Q: The target is a DUF4314 domain-containing protein from Ruminococcus, and the binder is an antibody Fv. Residues are numbered sequentially along each chain.
Target: MRITSRNEVESYRSRYPAGTRICCDCMSDDPRPVPPGTTGTVIGVDDMCSIMVSWDNGQGLSLVPGVDSFHVISQEENISESPDMGMQL
Starting design, heavy-chain then light-chain: VH: EVKLVESGGGLVKPGGSLKLSCAASGFTFSKKSMSWVRQTPEKRLEWVVSILPLGFAGYLDSVKGRFTVSRDNARNILYLQMTSLRSEDTAMYFCARITRRFSGSYHVMDVWGAGTSVTVSS VL: DVLMTQTPLSLPVSLGDQASISCRSSQTLLFGNGYNRFDWFLQKPGQSPKLLIYKASNRFSGVPDRFSGSGSGTDFTLKISRVEAEDLGVYYCFQSFSLPFTFGGGTKLEIK

This is the structural model for those sequences.
Amino acid sequence: MRITSRNEVESYRSRYPAGTRICCDCMSDDPRPVPPGTTGTVIGVDDMCSIMVSWDNGQGLSLVPGVDSFHVISQEENISESPDMGMQL
Amino acid sequence: EVKLVESGGGLVKPGGSLKLSCAASGFTFSKKSMSWVRQTPEKRLEWVVSILPLGFAGYLDSVKGRFTVSRDNARNILYLQMTSLRSEDTAMYFCARITRRFSGSYHVMDVWGAGTSVTVSS
Amino acid sequence: DVLMTQTPLSLPVSLGDQASISCRSSQTLLFGNGYNRFDWFLQKPGQSPKLLIYKASNRFSGVPDRFSGSGSGTDFTLKISRVEAEDLGVYYCFQSFSLPFTFGGGTKLEIK
Repeated sequence: MRITSRNEVESYRSRYPAGTRICCDCMSDDPRPVPPGTTGTVIGVDDMCSIMVSWDNGQGLSLVPGVDSFHVISQEENISESPDMGMQL
Repeated sequence: EVKLVESGGGLVKPGGSLKLSCAASGFTFSKKSMSWVRQTPEKRLEWVVSILPLGFAGYLDSVKGRFTVSRDNARNILYLQMTSLRSEDTAMYFCARITRRFSGSYHVMDVWGAGTSVTVSS
Repeated sequence: DVLMTQTPLSLPVSLGDQASISCRSSQTLLFGNGYNRFDWFLQKPGQSPKLLIYKASNRFSGVPDRFSGSGSGTDFTLKISRVEAEDLGVYYCFQSFSLPFTFGGGTKLEIK
């Protein structure tokens, strides 16, 4: 009924704007899932509420709300333990 | 084996209603987005609606308010409730599975059913 | 709405010929991660459409390597290096970049 609701897409875009740092907790519905604990940067949210991510490991899979588990990285989790490894957006 | 079987098509008068079903097997239905796509008598393909696992749905503008997609994850059935049918809704209706494949922000309709025919005589 | 324009509408060939089918979109289909939300489908006579190429250039499972997709942004091409009888049917391009998702009008590949 509701994916065509612009309110829902805009809600996701407000919560996950481009540049948001995010961590994958579980992605089980893919033959090559993003491993748990992988971090990445949100590129945007598409019209089907998929969260497009540039993952630090080089993968580009989107997060599907309600299927994949993830969380936004807090300031303390954002503290890098390694040098800039490349994929900064 | 992944399989999609549509049913519920038929002949109906303008203003009438039909409910299409798509029985799914061979995959974790509750974790997949699904679509209805129709093919007109002129052989044009039109995307009608997609539904996400959470129940969010995006519709073709011309069917909004008349068509309602739903899913029964316990029985692995996708539905399309059609009301206020018009002659331009006459088509073969296909059910399709949407899957994420390989790296990339991407969704693909990788499995289609054989379709069920809807005729709205005006 | 994104308009998808296929050319030609009909492509008569002899078996063994090379075939080329074009699709042009009214706006870019390329996301910032470098991937095109663009697919090719083949509908053989009496069958439902089947996925042929996804992300503009990737062959779906079981698709012979005589099929190749190319292009990015707004201009996309499907090539068949040597047409076989099983390749006959209608080819459709498709975009899933923005709602409503849209197909091209189709290209019928048929024998001269």
Which surface of the target does the binder cover?

A: It covers the target's first residues, I3 to S5, with E8 and Y12 on the helix that follows; the loop M27 to D30; strand residues from D46 to S54 and G60 to L63; and the loop V64 to D68. This surface mixes hydrophobic side chains with aspartates, and the starting design meets both. Heavy-chain K32 pairs with target D29, heavy-chain R100 with D68 and light-chain R37 with D46, all as salt bridges. Heavy-chain L52 and light-chain L99 and F101 lie against target M48. The structures and binding effects discussed here are all computed predictions, not measurements, so whether any design really binds is unknown.

Q: Start in the second heavy-chain loop, CDR-H2. What does heavy-chain F56D + A57G do?

A: It is predicted to diminish binding, so the starting design remains the parent. There, F56 rests against target I3 and E8, while A57 shares a backbone-to-backbone hydrogen bond with T4. Neither replacement is placed reliably, so the new contacts can't be read. Aspartate probably suits this spot poorly, being negatively charged near acidic E8, but the pair doesn't show which replacement matters.

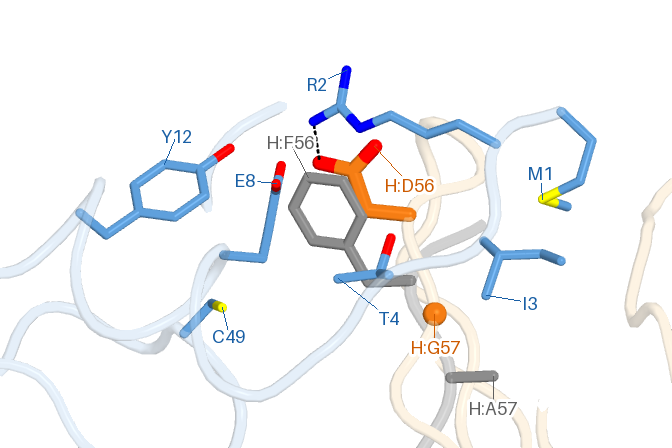
Heavy-chain F56D + A57G, with the old side chains gray, the new ones orange and target residues including I3, T4 and E8 blue. Each close-up shows one of several predicted models, with close polar atoms joined by dashes; the text counts only contacts that most of the models share.

Q: Next, heavy-chain L54W in CDR-H2 together with G104Q in CDR-H3?

A: Predicted affinity holds level, and the parent stays. W54 keeps L54's contacts with target P65 and G66, adds E8 and Y12, and its side chain hydrogen-bonds to the backbone of P65. Q104, however, loses the backbone-to-backbone hydrogen bond that G104 makes with G60, and only grazes L61. The modelled pose also shifts. The tryptophan's gains and the glutamine's loss may offset each other.

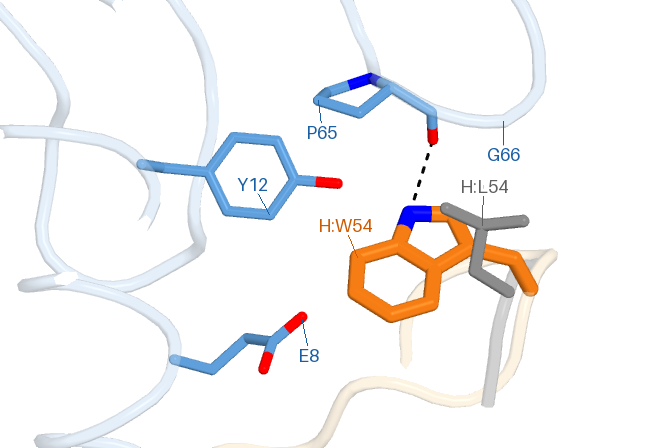
Heavy-chain L54W beside target E8, Y12, P65 and G66.

Q: And heavy-chain S105I, alone, in CDR-H3?

A: By the score it is neither superior nor inferior to the parent, which is kept. S105 has no steady contact with the target; I105 gains one, with G60. Elsewhere, light-chain F31 picks up target D46 while heavy-chain K64 lets go of T4. One small hydrophobic contact is perhaps too little to change the prediction.

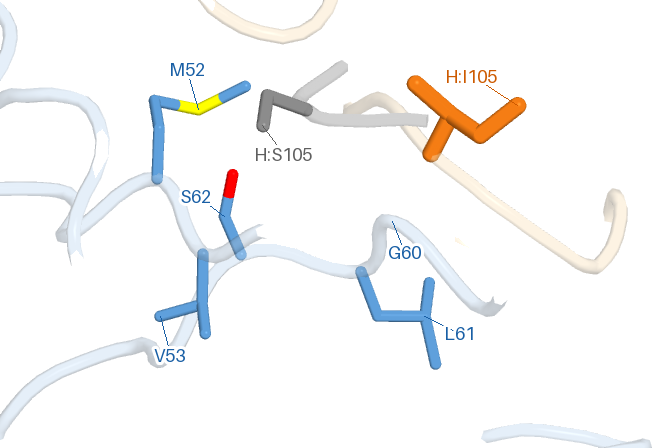
Heavy-chain S105I near target M52, V53, G60, L61 and S62.

Q: What about heavy-chain G58N + S103P, one replacement in CDR-H2 and one in CDR-H3?

A: This design is predicted to bind more weakly, and the parent is unchanged. Its two original residues do little: G58 brushes target I3 and T4, and S103 brushes G60 and L61. The replacements have no dependable position in the model. Asparagine is bulkier than glycine and proline is more rigid than serine, so either could disturb its loop, but the result doesn't separate them.

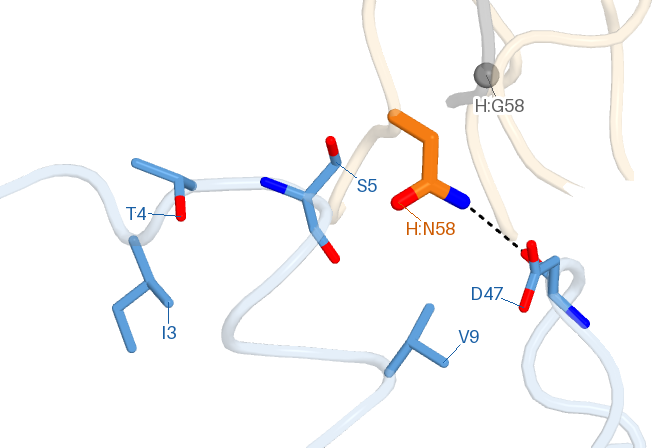
Heavy-chain G58N near target I3, T4, S5, V9 and D47.

Q: Turning to the first light-chain loop, CDR-L1: F31L + R37H?

A: No real change in predicted affinity, so the parent stays. L31 still touches target M52, as F31 does. H37 has no steady contact, which costs the salt bridge between R37 and D46. In exchange, light-chain N33 reaches M52, light-chain F101 reaches D47, and heavy-chain A57 forms a backbone-to-backbone hydrogen bond with S5. Those gains may make up for the lost charge pair.

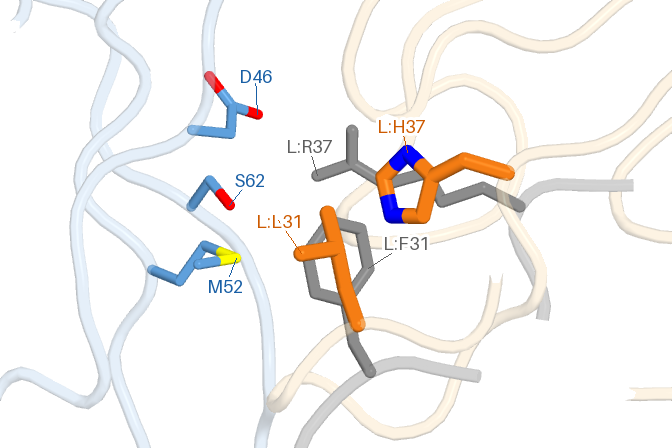
Light-chain F31L + R37H near target D46, M52 and S62.

Q: Heavy-chain R100K + S105G, both in CDR-H3?

A: It scores on a par with the parent, which is not replaced. K100 keeps the salt bridge to target D68 and the side-chain hydrogen bond to the backbone of S62. It still touches V64 but gives up M27 and L61. G105 adds a hydrogen bond from its own backbone to S62. Keeping a positive charge opposite D68 is a plausible reason the design holds up.

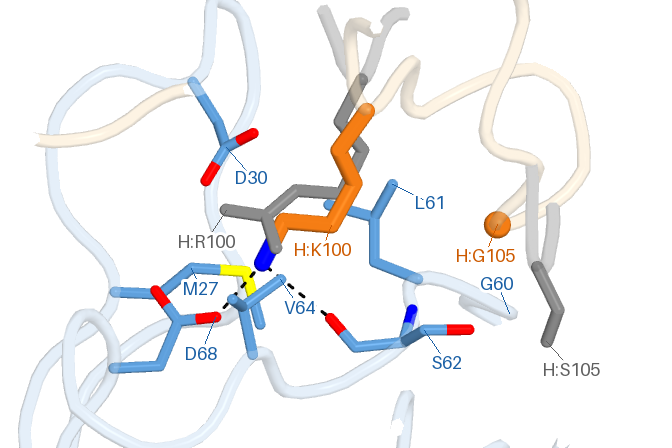
Heavy-chain R100K + S105G near target M27, D30, G60, L61, S62, V64 and D68.

Q: Back in CDR-H2, heavy-chain P53K + L54V?

A: The design is inferior by the score, and the parent stands. P53 lies against target V64 and V67, and L54 against P65 and G66. Neither replacement settles into a trustworthy position. Lysine brings a charge to a place where proline meets two valines, and valine is smaller than leucine. Either could be the cause, and the pair leaves that open.

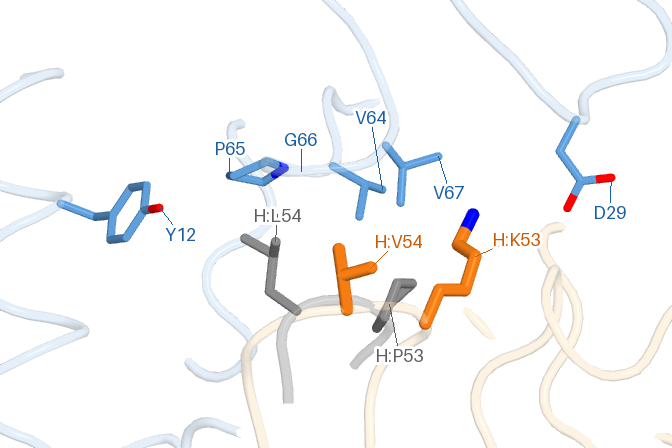
Heavy-chain P53K + L54V near target D29, V64, P65, G66 and V67.

Q: Heavy-chain F56L, paired with light-chain R37G?

A: Predicted binding is essentially unchanged, so the parent carries on. L56 still touches target E8 and exchanges I3 for C49. G37 cannot form the salt bridge to D46. Three heavy-chain contacts also disappear: K31 with D29, L54 with P65, and K64 with T4. Leucine at least remains hydrophobic, but so many losses would suggest a weaker design, and the contacts don't explain why it stays level.

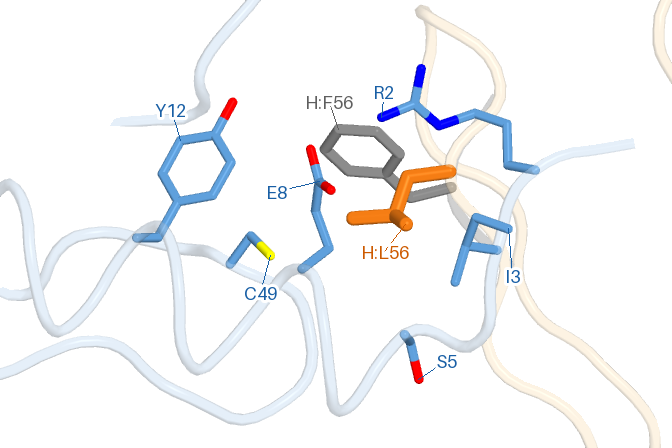
Heavy-chain F56L near target I3, S5, E8, Y12 and C49.

Q: Heavy-chain L54F on its own?

A: It neither gains nor loses by the score, and the parent is retained. F54 keeps target G66 but not P65. Light-chain F31 gains D46, and heavy-chain K64 loses T4. Exchanging one hydrophobic side chain for another seems to be tolerated here.

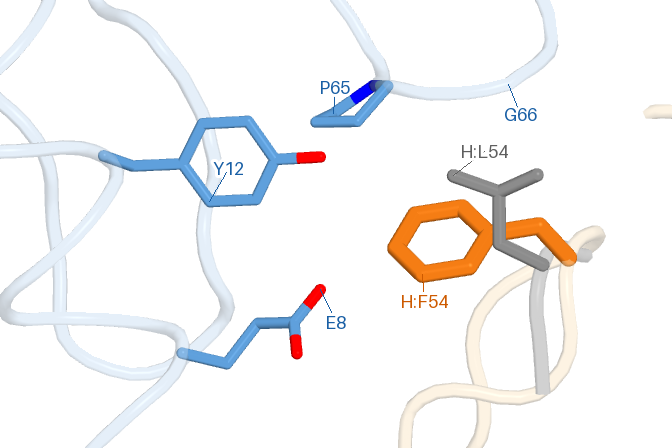
Heavy-chain L54F near target E8, Y12, P65 and G66.

Q: Now heavy-chain Y106H in CDR-H3 with light-chain G32A in CDR-L1?

A: This design is predicted to boost binding and becomes the new parent. The contacts hardly say why. Y106 only brushes target S62, and H106 has no steady contact; G32 has none, and A32 just grazes I43. Light-chain F31 gains D46 and heavy-chain K64 loses T4, but the same two shifts accompany S105I and L54F, which leave the score level. The improvement belongs to the pair, unexplained.

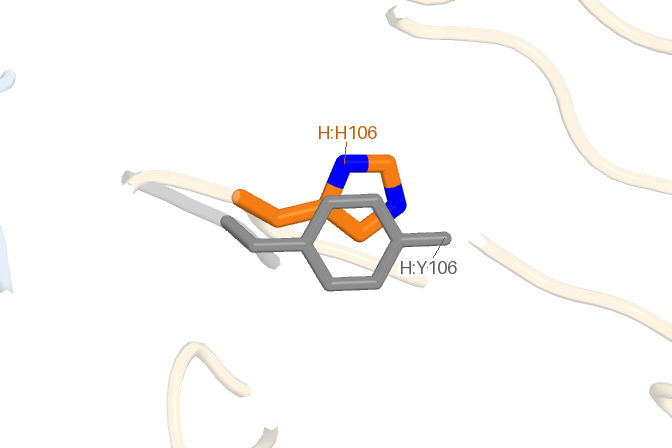
Heavy-chain Y106H, with no target residue close enough to be drawn.

Q: On that new parent, heavy-chain L54M?

A: Predicted affinity stays where it is, and so does the parent. M54 touches target P65 and G66, exactly as L54 does. The two side chains are both hydrophobic and similar in size, which fits the flat result.

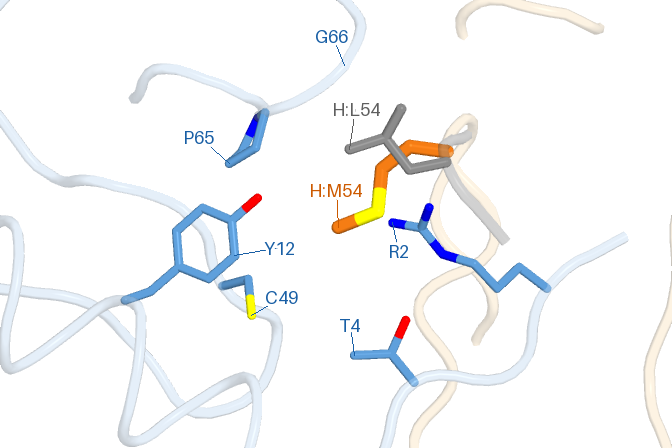
Heavy-chain L54M near target T4, Y12, C49, P65 and G66.

Q: Heavy-chain L54Y + light-chain L99R, the second of these in CDR-L3?

A: Predicted affinity falls, and the parent is kept. Y54 holds target G66 but loses P65. R99 loses M48, though it keeps D47 and gains side-chain hydrogen bonds to S5 and to the backbone of D47. It also brings a positive charge close to target R6. That repulsion may outweigh the new hydrogen bonds, though the tyrosine could share the blame.

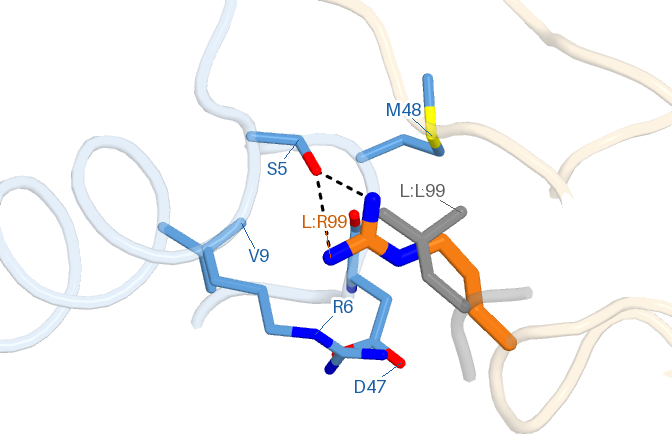
Light-chain L99R near target S5, R6, V9, D47 and M48.

Q: The same light-chain position again, this time L99F alone?

A: The design is predicted to bind more tightly and takes over as the parent. With no other edit present, the gain can be assigned to this replacement. F99 retains everything L99 has: the hydrogen bond from its backbone to target D47, and contact with D47 and M48. Heavy-chain L52 also gains C49. A larger, aromatic side chain against M48 is a reasonable explanation.

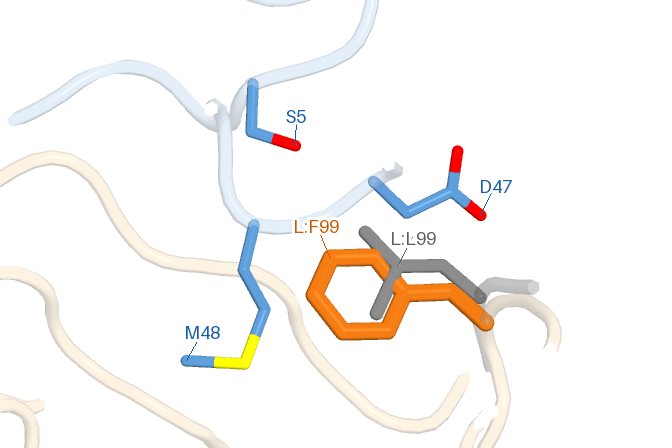
Light-chain L99F near target S5, D47 and M48.

Q: Heavy-chain R101M + S105W, both in CDR-H3?

A: Predicted affinity rises, and this design becomes the parent. S105 only skims target D46, M52, G60 and S62. W105 lies against I43, M52, V53, S54, G60, L61 and S62. Its side chain hydrogen-bonds to the backbone of V53, and its backbone bonds to that of G60. R101 grazes P31 and M101 grazes L61, so neither does much. Heavy-chain H107 loses a hydrogen bond to S50. The large aromatic surface of W105 probably drives the gain, though M101 is not tested apart from it.

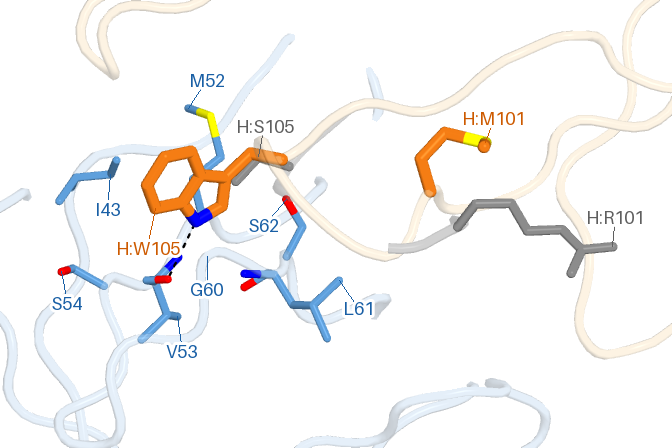
Heavy-chain R101M + S105W near target I43, M52, V53, S54, G60, L61 and S62.

Q: Heavy-chain S103T, two positions before that tryptophan?

A: The score barely registers it, and the parent remains. T103 brushes target G60 and L61 just as S103 does. Threonine is only slightly larger and still polar, so little is expected to change.

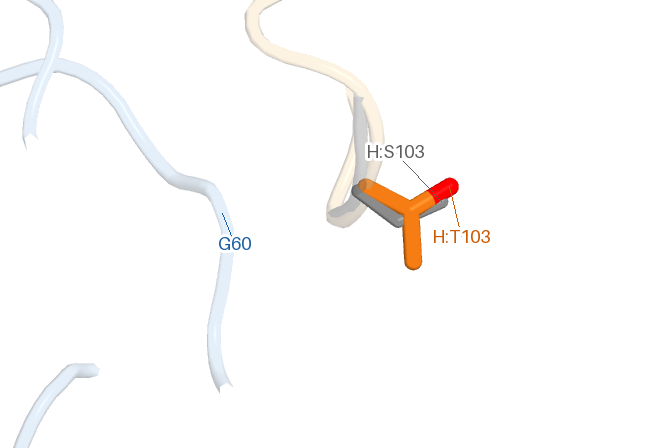
Heavy-chain S103T near target G60.

Q: Three together: heavy-chain F102S with light-chain N33G + Y35T?

A: This design is superior by the score and becomes the parent. F102 rests against target R32, whereas S102 only grazes G60 and L61. G33 brushes I43 as N33 does, and neither Y35 nor T35 has steady contact. Light-chain A32 now lies against I43 and M52, while heavy-chain W105 loses S62. The firmer A32 contacts may help, but nothing shows which of the three replacements is responsible.

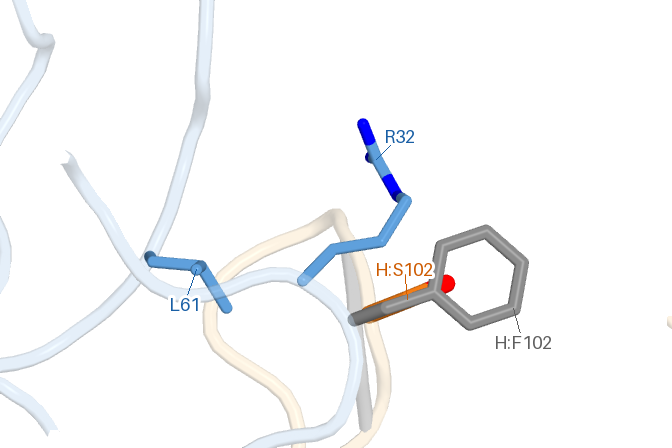
Heavy-chain F102S near target R32 and L61.

Q: Heavy-chain F56L + light-chain A32H, on this parent?

A: It is predicted to bind about as tightly as the parent, which stays. F56 touches target T4 and E8 here; L56 touches S5 and E8. H32 keeps I43 and M52, adds G44, and makes a side-chain hydrogen bond to the backbone of I43. Heavy-chain R100 loses contact with D30. The gains and losses perhaps balance.

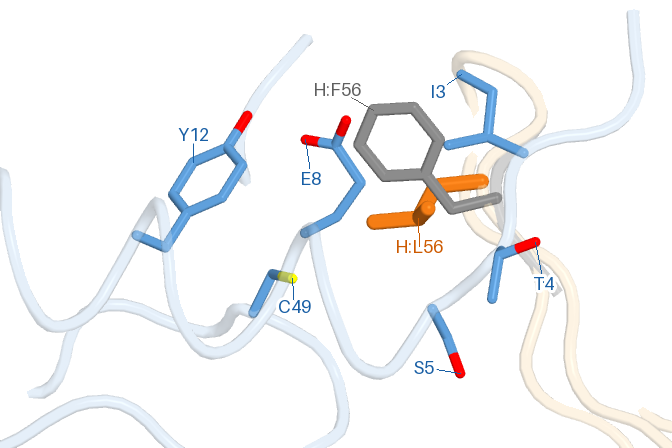
Heavy-chain F56L near target I3, T4, S5, E8, Y12 and C49.

Q: And light-chain A32M + F101W?

A: Once more the prediction is flat, and the parent is not displaced. M32 keeps target I43 and M52 and adds G44. W101 stays against M48, as F101 does. Light-chain R37 loses its packing against D46. Both replacements are larger and still hydrophobic, yet the extra bulk brings no predicted benefit.

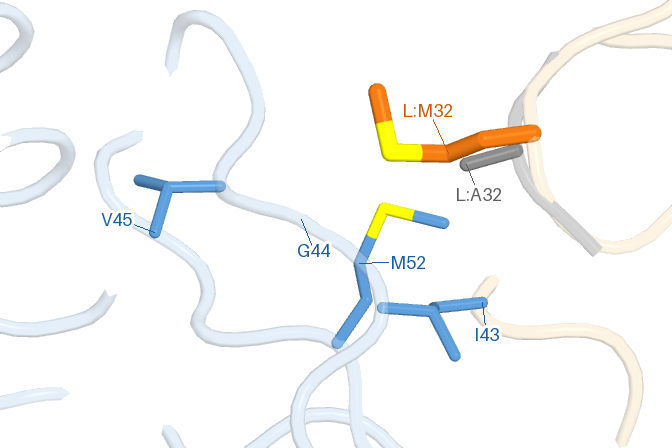
Light-chain A32M near target I43, G44, V45 and M52.

Q: Which design is the overall best?

A: It is the last parent, which combines heavy-chain R101M, F102S, S105W and Y106H with light-chain G32A, N33G, Y35T and L99F. It is predicted to bind far more tightly than the starting design, through an interface modelled with confidence.
Final design, heavy-chain then light-chain: VH: EVKLVESGGGLVKPGGSLKLSCAASGFTFSKKSMSWVRQTPEKRLEWVVSILPLGFAGYLDSVKGRFTVSRDNARNILYLQMTSLRSEDTAMYFCARITRMSSGWHHVMDVWGAGTSVTVSS VL: DVLMTQTPLSLPVSLGDQASISCRSSQTLLFAGGTNRFDWFLQKPGQSPKLLIYKASNRFSGVPDRFSGSGSGTDFTLKISRVEAEDLGVYYCFQSFSFPFTFGGGTKLEIK

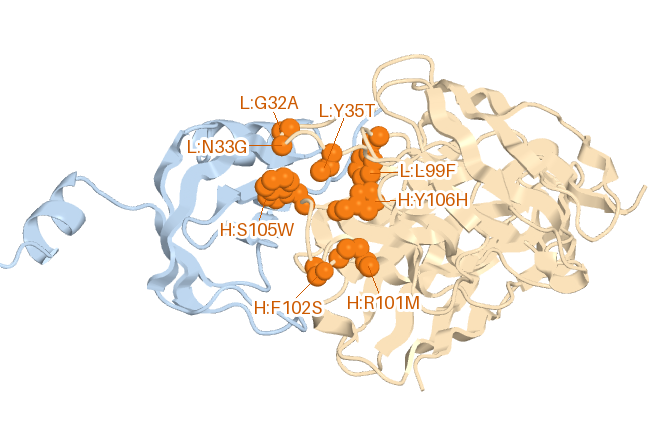
The whole final complex, with the target pale blue, the binder pale orange and the side chains that differ from the start as orange spheres.

Q: So what does this target want from a binder?

A: The predictions favor aromatic bulk at two positions. Light-chain 99 is the clearest case: phenylalanine against target M48 helps by itself, while arginine near R6 appears in a weaker design, alongside L54Y. At heavy-chain 105, tryptophan across the strand residues from I43 to L61 comes with a gain, shared with R101M; isoleucine alone changes nothing.

Heavy-chain 54 wants a hydrophobic side chain against P65 and G66. Phenylalanine and methionine each hold level alone, as does tryptophan paired with G104Q. Valine and tyrosine appear only in weaker pairs, so their own effects are uncertain. At heavy-chain 56, leucine passes twice in place of phenylalanine, while aspartate, paired with A57G, goes with a loss.

The target's aspartates suit positive charge. Heavy-chain K31 and K32 near D29 are never varied, and lysine can stand in for R100 opposite D68. Light-chain R37 pairs with D46, yet designs without that salt bridge stay level, so it may not be essential.

At light-chain 32, alanine arrives with a gain shared with Y106H, and histidine or methionine adds nothing further. It is prudent to avoid a charge at heavy-chain 53 beside V64 and V67, and bulk at heavy-chain G58 or proline at S103, though each of these warnings rests on a paired result. Finally, contact lists have limits: some predicted gains here have no clear explanation in them.